Fitting a Nanobody to an HTH GntR-Type Domain-Containing Protein

A surface that mixes hydrophobic and charged side chains sets a binder two tasks: to cover nonpolar groups closely, and to leave each charge either a partner or access to water. The site considered here, on an HTH gntR-type domain-containing protein from Pseudomonadota, is such a surface, with leucines, isoleucines and prolines lying among glutamates and lysines on helices and adjoining loops.

The target sequence is: MADRGKRTYSRRSLHGKVAHMLGTRIMSGEYAPGALLPNEETLAGELGVSRTALREAIKVLASKGLIESRPKIGTRVRPQRVWNLLDPDILAWSLATRPVLEFIPKLLELREMVEPGAAALAARNHTPEQAEALTAAFNAMDAAPDLDAWNTADVRFHQAVMTATGNDLIASLGALIDLALSTSFDFTTKHTPAPRHGLPLHKVLLDRVLARDAEGARDAAIALLGDAKATVAQIKL

The binder is a nanobody (VHH) that starts as: QLQLVESGGGLVQAGGSMRLSCAASRNSNIGVMGWHRQAPGKQRELVAKILYGLTDYADSVKGRFTISRDNTKNTVYLQMNSLKVEDTAVYYCAALRYSDEETYWGQGTQVTVSS

Computed backbone of the complex, before any changes:
């Protein structure tokens, strides 16, 4: 089982599993915004878990801002407008309940706002170690023997660009983008049977970044995203 | 369940313009909408499709046809300009729901371009 490295709670712990189940139910609308959850005894019974595990899971969801508990009133799902979709667990729960065709265009919009600027910053700011990481990720992509290896190296390359900006906020946003991309791999693989056609575009981006050509790197990232948009546009109708 | 109703076809002179509309039933969670056409003796072919803001066109209509979508009405439009006799066909509205991989079809509307 692949671990993507940005989860804040162990999915293998009992309360982590309960938080995942409840988080998913909130994101799917099974527990609607503004609604009261069943009381602890009822909910623990429905989920087949101890009341202790449920209470710990509720603390997790409350700390993430999804629910609020009040004595004598109960536990209520907070309004959707306050949900932090930039929290990796909340994003993962949301993506698990949404059709991939619903979120891919929105993800592309986010990537278009972020990635060209990140590429330009990476060109200006990368360290020698970050240049090595970029090159290694490209070489892994070039050497990929199958689609799984290609997708892994592609994410690694994207992460290396975001890290090379020298801005940890941008790198953190990049990690969230990578989570969403990973969720869509089955779909994009189905509609991009020859992903190696994108390898020259990745090479241009690598070369612009290593050359410290900020605007060339920006343009290369725009071209890469244009290719991703073209792939999505090939959805068979 | 999901119903697609086309309108706007008819007869037009070459060089003219025409707009097709296709309305989908309410609350259908439609992802991709678009148009196919079938000319006499030919196979049905994609004309244009739209997903959110992403569009795709057949090469034969690029620059002449424009697809657009009104999500509040679940309606897709095909603006056809600089029409040619070769555009004569039955035009079918098509839709793919977010959760399905099955395409839903309208009944078709005839477009005839006279010289």
């Amino acid at each position: 089982m692949a671990d993507r490295g940005k989860r804040t709670y162990s999915r293998r712990s009992l309360h982590g599993k309960v938080a995942h189940m409840l988080g998913t139910r909130i994101m799917s609308g099974e527990y609607a915004p503004g609604a009261l959850l069943p009381n602890e005894e009822t909910l623990a019974g429905e989920l087949g878990v101890s009341r202790t595990a449920l209470r710990e899971a509720i603390k997790v969801l409350a700390s993430k801002g999804l629910i609020e508990s009040r004595p004598k009133i109960g536990t209520r799902v907070r309004p959707q407008r306050v949900w932090n979709l930039l929290d990796p667990d909340i994003l993962a729960w949301s993506l698990a309940t949404r059709p991939v065709l619903e979120f891919i265009p929105k993800l592309l919009e986010l990537r278009e706002m972020v990635e060209p600027g990140a590429a330009a910053l990476a060109a200006r700011n990368h360290t020698p170690e970050q240049a090595e990481a970029l090159t290694a990720a490209f070489n892994a992509m070039d050497a990929a023997p199958d689609l799984d290896a290609w997708n892994t190296a592609d994410v690694r390359f994207h992460q290396a660009v975001m890290t090379a900006t020298g801005n940890d906020l941008i790198a953190s946003l990049g990690a969230l983008i990578d989570l969403a991309l990973s969720t869509s791999f089955d779909f994009t693989t189905k509609h991009t049977p020859a992903p190696r056609h994108g390898l020259p575009l990745h090479k241009v981006l690598l070369d612009r970044v290593l050359a410290r050509d900020a605007e060339g790197a920006r343009d290369a990232a725009i071209a890469l995203l244009g290719d991703a948009k073209a792939t999505v546009a090939q959805i068979k109708l | 369940q999901l119903q697609l109703v086309e309108s706007g076809g008819g007869l037009v002179q070459a060089g003219g313009s025409m707009r097709l509309s296709c309305a989908a039933s309410r609350n259908s969670n439609i992802g991709v909408m678009g148009w196919h056409r079938q000319a006499p003796g030919k196979q049905r072919e994609l004309v244009a499709k739209i997903l959110y803001g992403l569009t795709d066109y057949a090469d034969s209509v690029k620059g002449r046809f424009t697809i657009s979508r009104d999500n509040t009405k679940n309606t897709v439009y095909l603006q056809m300009n600089s029409l040619k006799v070769e555009d004569t066909a039955v035009y079918y509205c098509a839709a793919l729901r977010y959760s399905d991989e099955e395409t839903y079809w309208g009944q078709g509307t005839q477009v005839t371009v006279s010289s």

Residues are numbered sequentially along each chain, not by an antibody scheme. All structures and effects on binding come from computation rather than experiment. A script chooses replacements and applies them to the best design so far, called the incumbent. The first incumbent is the starting nanobody, which cannot be placed reliably on the target.

Design 1 makes the replacement N29→R in CDR1, and predicted affinity increases. The nanobody now has a defined binding mode, in which the long, positively charged arginine forms a salt bridge with target E102. This pairing, unavailable to a neutral asparagine, probably helps locate the loop. Design 1 becomes the incumbent.

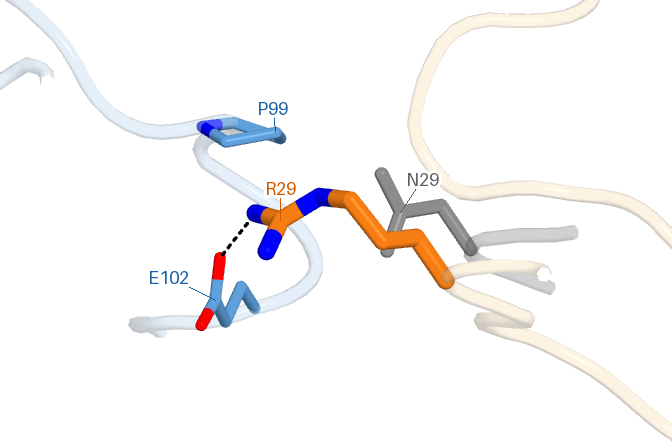
N29→R is shown with target P99 and E102, with the old side chain in gray, the new one in orange and target residues in blue. Each close-up shows one of several predicted models, with close polar atoms joined by dashes; a bond that most other predictions lack is treated as absent in the text.

Design 2 combines L54→M + T103→L, in CDR2 and CDR3. Predicted affinity decreases. In the incumbent, L54 rests against target K229 and V232, and T103 against target L237. Both new side chains are hydrophobic, yet the binding mode becomes uncertain, leaving no dependable contacts to explain the loss. Neither is kept.

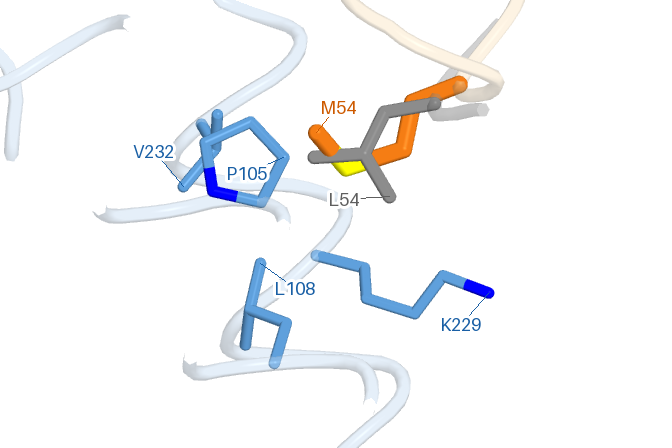
L54→M is shown with target P105, L108, K229 and V232.

With Y52→S in CDR2, design 3 leaves predicted affinity about the same. The tyrosine lies against target P105, K106 and E109 and hydrogen bonds to E109. Serine retains only P105, while binder D56 gains a contact with target A233. The ring and its hydrogen bond thus seem dispensable here, or their loss is offset. The incumbent keeps Y52.

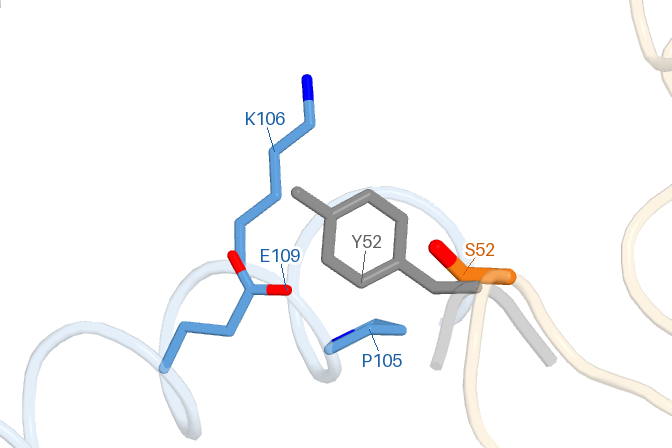
Y52→S appears beside target P105, K106 and E109.

Design 4 introduces L51→W + Y98→A, in CDR2 and CDR3, and predicted affinity increases. Leucine 51 meets only target P105, whereas tryptophan spans target L101, I104, P105, F187, V232 and I235 and hydrogen bonds to the L101 backbone. Its broad ring and NH donor appear well matched to this hydrophobic patch. Alanine 98 keeps the tyrosine's contacts with target P99 and L101 but gives up E102. Binder L96 also gains target L101 and I235, while binder L54 loses target V232. The two replacements are not separated here, and both pass into the new incumbent.

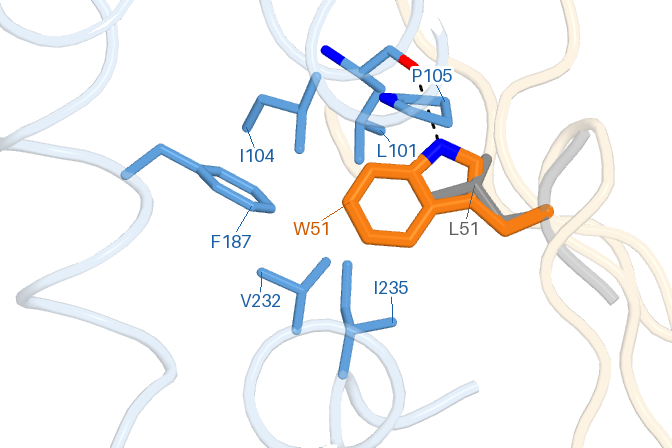
L51→W is drawn among target L101, I104, P105, F187, V232 and I235.

For design 5, W51→L + D56→Y in CDR2, predicted affinity decreases sharply. Leucine reaches only target L101 and P105 and cannot supply the hydrogen bond. Aspartate 56 grazes target A233, but the larger tyrosine finds no lasting partner. Packing by binder L54, L96 and A98 shifts as well. Uncovering the hydrophobic patch is a plausible cost, although Y56 may add its own. Design 4 stands.

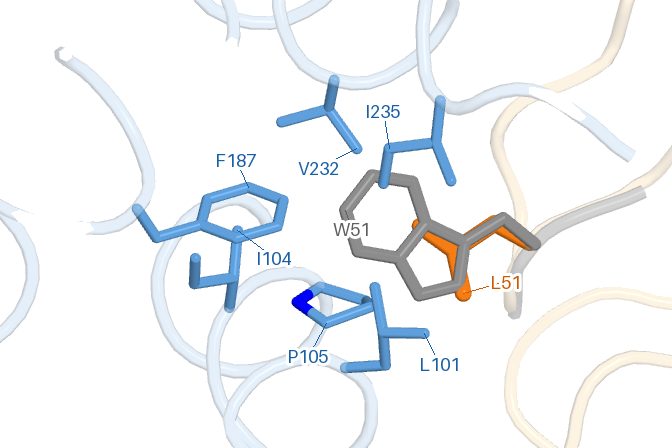
W51→L is shown with target L101, I104, P105, F187, V232 and I235.

Design 6 carries R29→K + L54→P + A98→V and gives a large decrease in predicted affinity. The incumbent's R29 engages target P99 and E102, its L54 meets target P105 and K229, and its A98 meets target P99 and L101. The variant cannot be positioned with confidence and is dropped. Lysine keeps the charge but lacks arginine's forked hydrogen-bonding group, proline restricts the backbone, and valine adds bulk, so any of them could contribute.

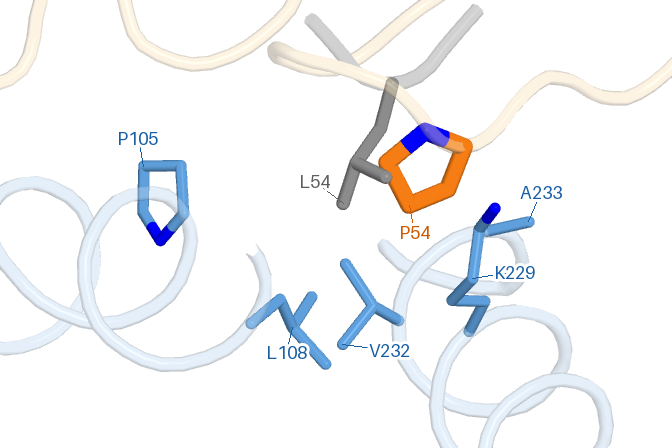
L54→P appears with target P105, L108, K229, V232 and A233.

In design 7, R29→L + V32→I + A98→Y, predicted affinity decreases. Leucine 29 loses both the salt bridge to target E102 and the contact with P99. In CDR1, V32 touches target I235 and L237, but isoleucine holds only L237, and binder L96 also loses I235. Tyrosine 98 adds a contact with target E102. The missing charge pair is a likely contributor, and design 4 remains the incumbent.

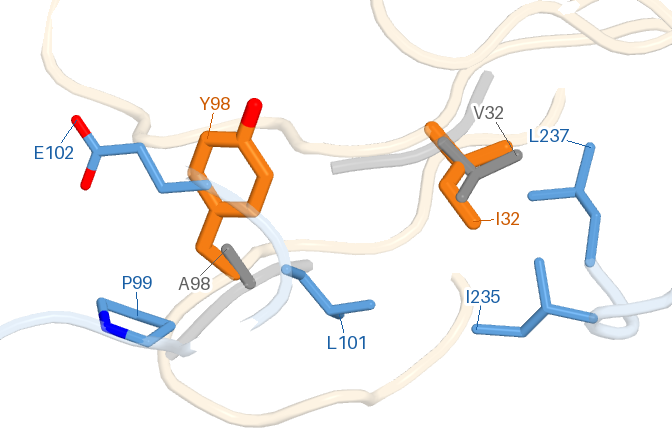
A98→Y and V32→I are drawn with target P99, L101, E102, I235 and L237.

Design 8 pairs G34→N + A95→G, in CDR1 and CDR3. Predicted affinity decreases greatly, and the pair is discarded. Both original residues only brush target L237, and the variant has no reliable placement. Such faint contacts do not explain the result; these small residues may instead support the nanobody's own structure.

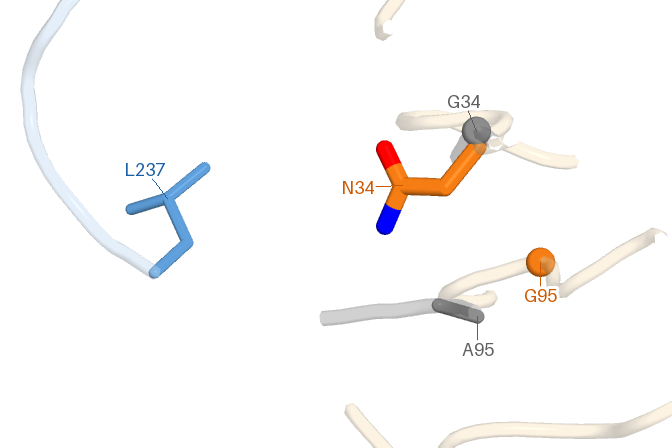
G34→N and A95→G are shown with target L237.

Design 9 makes L54→I + D56→V + S99→D, in CDR2 and CDR3, and predicted affinity increases. Isoleucine retains the leucine's contacts with target P105 and K229 and adds A233. Binder positions 56 and 99 merely graze target A233 and P99, respectively, both before and after. A closer nonpolar fit near A233 may help, though no replacement can be credited alone. All three enter the incumbent.

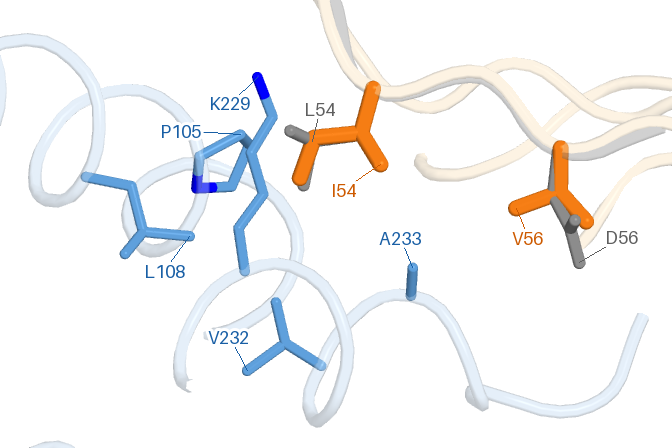
L54→I and D56→V appear with target P105, L108, K229, V232 and A233.

With G31→A + V32→I + D100→T, in CDR1 and CDR3, design 10 increases predicted affinity. Alanine's methyl group packs against target L101, which glycine scarcely reaches. Isoleucine 32 this time preserves both of valine's partners, target I235 and L237, and neither residue at position 100 makes a persistent contact. Binder A98 shifts from target L101 to E102, while binder E101 settles against target L101. Small additions of nonpolar bulk may tighten the fit, and the whole set is carried forward.

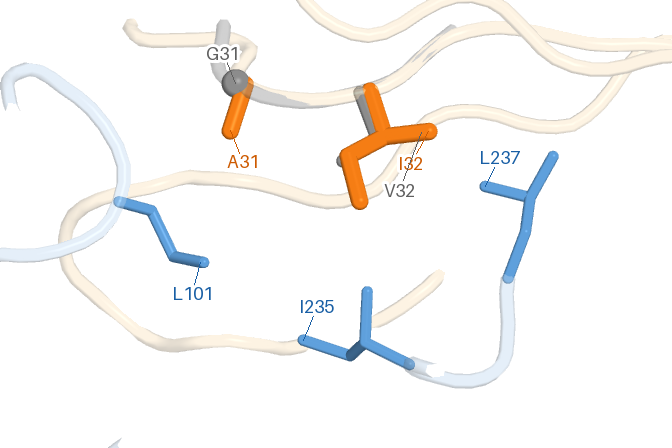
V32→I and G31→A are shown with target L101, I235 and L237.

Design 11 tries R29→Y + W51→R + A98→L, and predicted affinity decreases steeply. The replacements remove the arginine that pairs with target E102, substitute a charge for the ring covering the hydrophobic patch, and enlarge the alanine beside target P99 and E102. Each could be costly, but no trustworthy binding mode emerges to distinguish them. Design 10 stays in place.

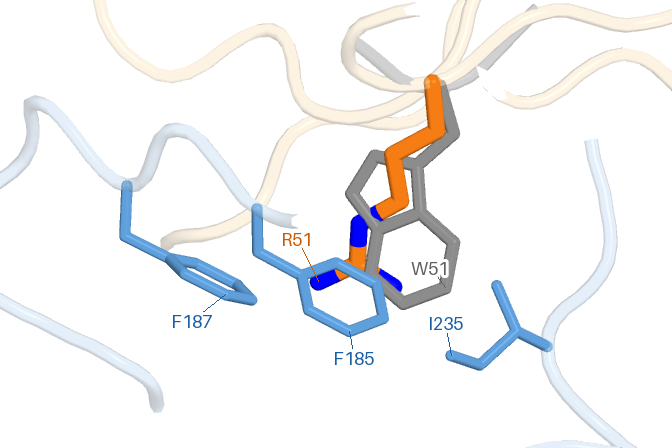
W51→R is shown with target F185, F187 and I235, with the old binder superimposed on the new pose.

Design 12, Y52→H + R97→S + A98→D, brings a large decrease in predicted affinity and is set aside. Histidine keeps the contacts with target P105 and K106 and the hydrogen bond to E109, though it no longer packs against E109. Position 97 loses a faint touch on target L101, a residue that binder E101 also leaves. Aspartate 98 retains target P99 but loses E102, suggesting repulsion between the two carboxylates.

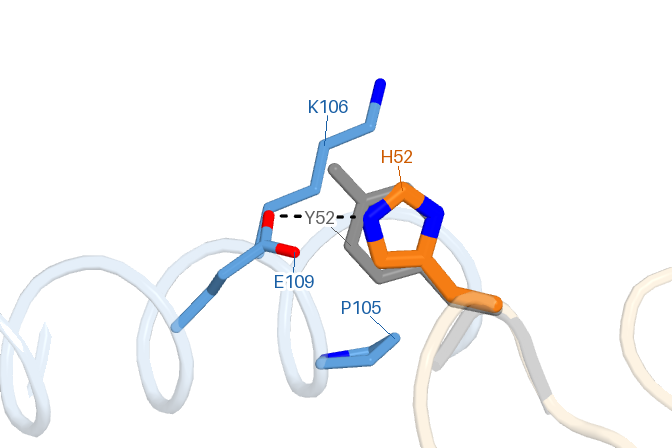
Y52→H is drawn beside target P105, K106 and E109.

In design 13 the replacements are R29→Y + Y52→F + I54→L. Predicted affinity decreases. Tyrosine 29 only skims target E102, with no salt bridge, and binder A98 loses that residue too. Phenylalanine keeps target P105 and K106 but not E109, while leucine 54 keeps target K229 and trades P105 for A233. Since design 3 tolerates losing E109, the salt bridge seems the likelier cost. The incumbent is unchanged.

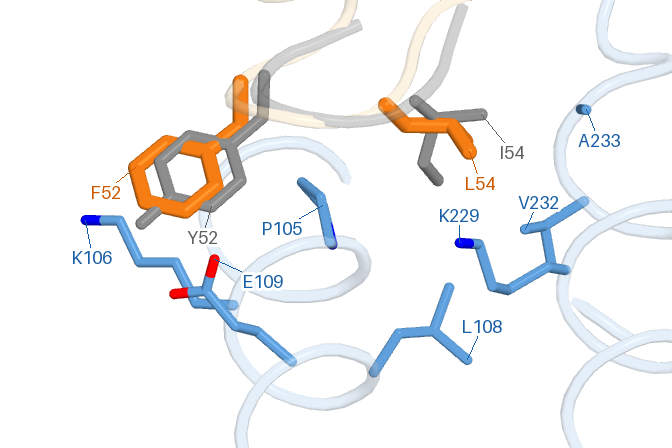
Y52→F and I54→L appear with target P105, K106, L108, E109, K229, V232 and A233.

Design 14 makes L96→M in CDR3, and predicted affinity holds roughly steady. Leucine contacts target L101, whereas methionine also reaches I235 and L237, and binder R29 gains packing against target E102. The cost of ordering a flexible side chain may cancel the benefit of these additions. L96 is retained.

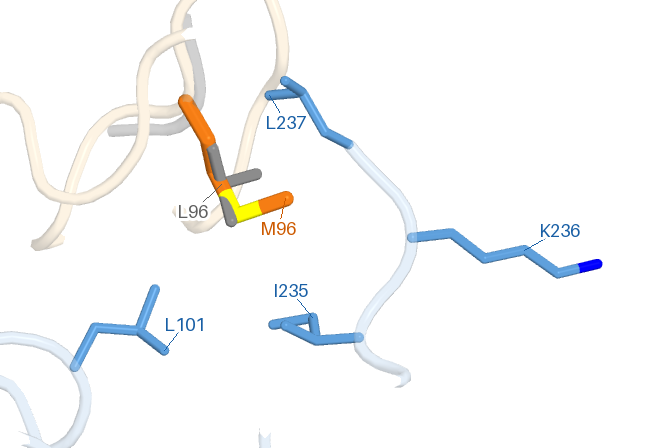
L96→M is shown with target L101, I235, K236 and L237.

For design 15, Y52→F + A98→I + D99→L, predicted affinity decreases greatly. Phenylalanine retains only target P105, losing K106 and E109. Isoleucine 98 adds target L101 to the alanine's contacts, and leucine 99 packs against target P99, which aspartate only grazes, while binder R29 loses P99. A bulkier CDR3 may crowd the arginine, although the contacts do not establish this. Design 10 stands.

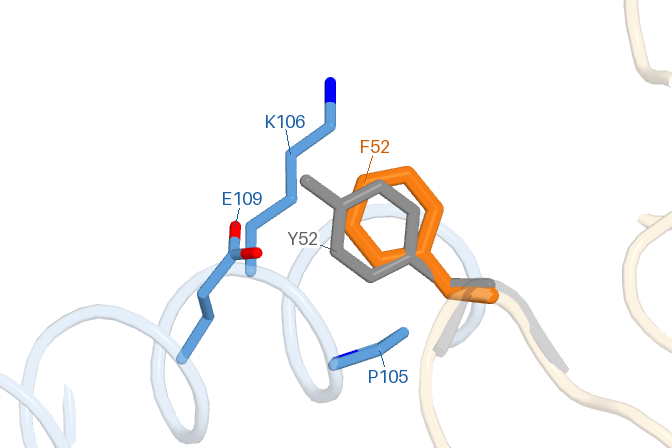
Y52→F is drawn with target P105, K106 and E109.

Design 16 makes W51→L alone, and predicted affinity decreases. Leucine keeps target P105 and V232 but loses L101, I104, I235 and the backbone hydrogen bond, while binder I54 moves from target P105 to V232. This comparison isolates the advantage of tryptophan, which probably comes from its wider coverage and its hydrogen bond. W51 stays.

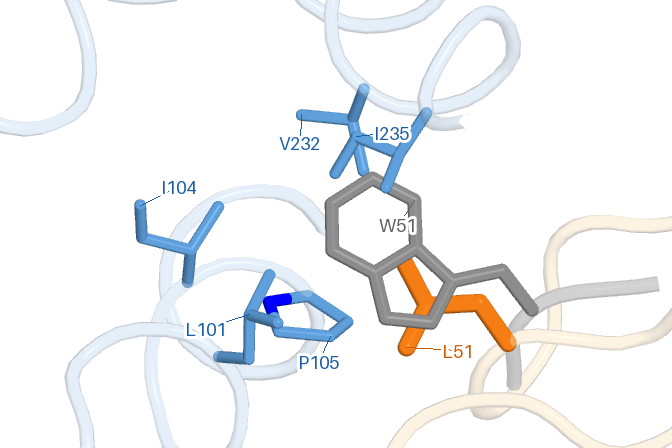
W51→L appears among target L101, I104, P105, V232 and I235.

The best design overall is design 10, which carries N29→R + G31→A + V32→I + L51→W + L54→I + D56→V + Y98→A + S99→D + D100→T. Its interface is modelled with confidence, and its predicted affinity is far above that of the start.

Its sequence is: QLQLVESGGGLVQAGGSMRLSCAASRNSRIAIMGWHRQAPGKQRELVAKIWYGITVYADSVKGRFTISRDNTKNTVYLQMNSLKVEDTAVYYCAALRADTEETYWGQGTQVTVSS

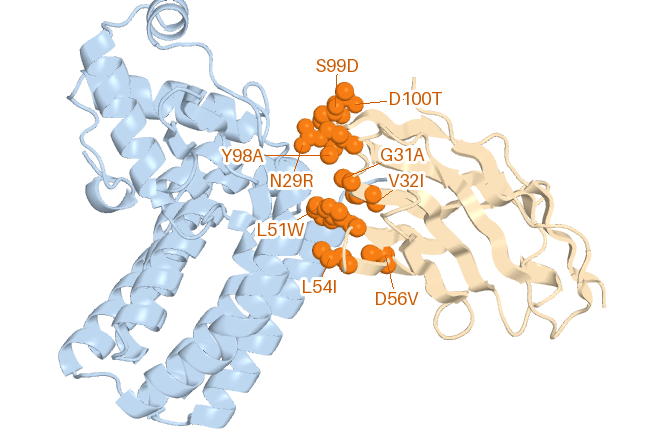
The whole complex is shown with the target in pale blue, the binder in pale orange and side chains that differ from the start as orange spheres.

Against this target, the predictions favor two features that single replacements support: arginine at binder position 29 to pair with target E102, and tryptophan at 51 to cover the hydrophobic patch and hydrogen bond to the backbone of target L101. Around them, the best design uses modest nonpolar side chains, A31, I32, I54 and A98, each adopted only in combination. Binder H36, K49 and A94, never varied, meet the target's terminal L237, and K49 also hydrogen bonds to the backbone of target A233 and I235. Position 52 tolerates serine and position 96 methionine.

The predictions disfavor shrinking W51 to leucine. They also disfavor combinations that replace R29, put a charge at 51 or proline at 54, place a larger or acidic residue at 98, or disturb binder G34 and A95. Extra contacts alone do not reliably increase predicted affinity; the favored pattern is a broad aromatic anchor and a well-placed positive charge, with compact nonpolar residues around them.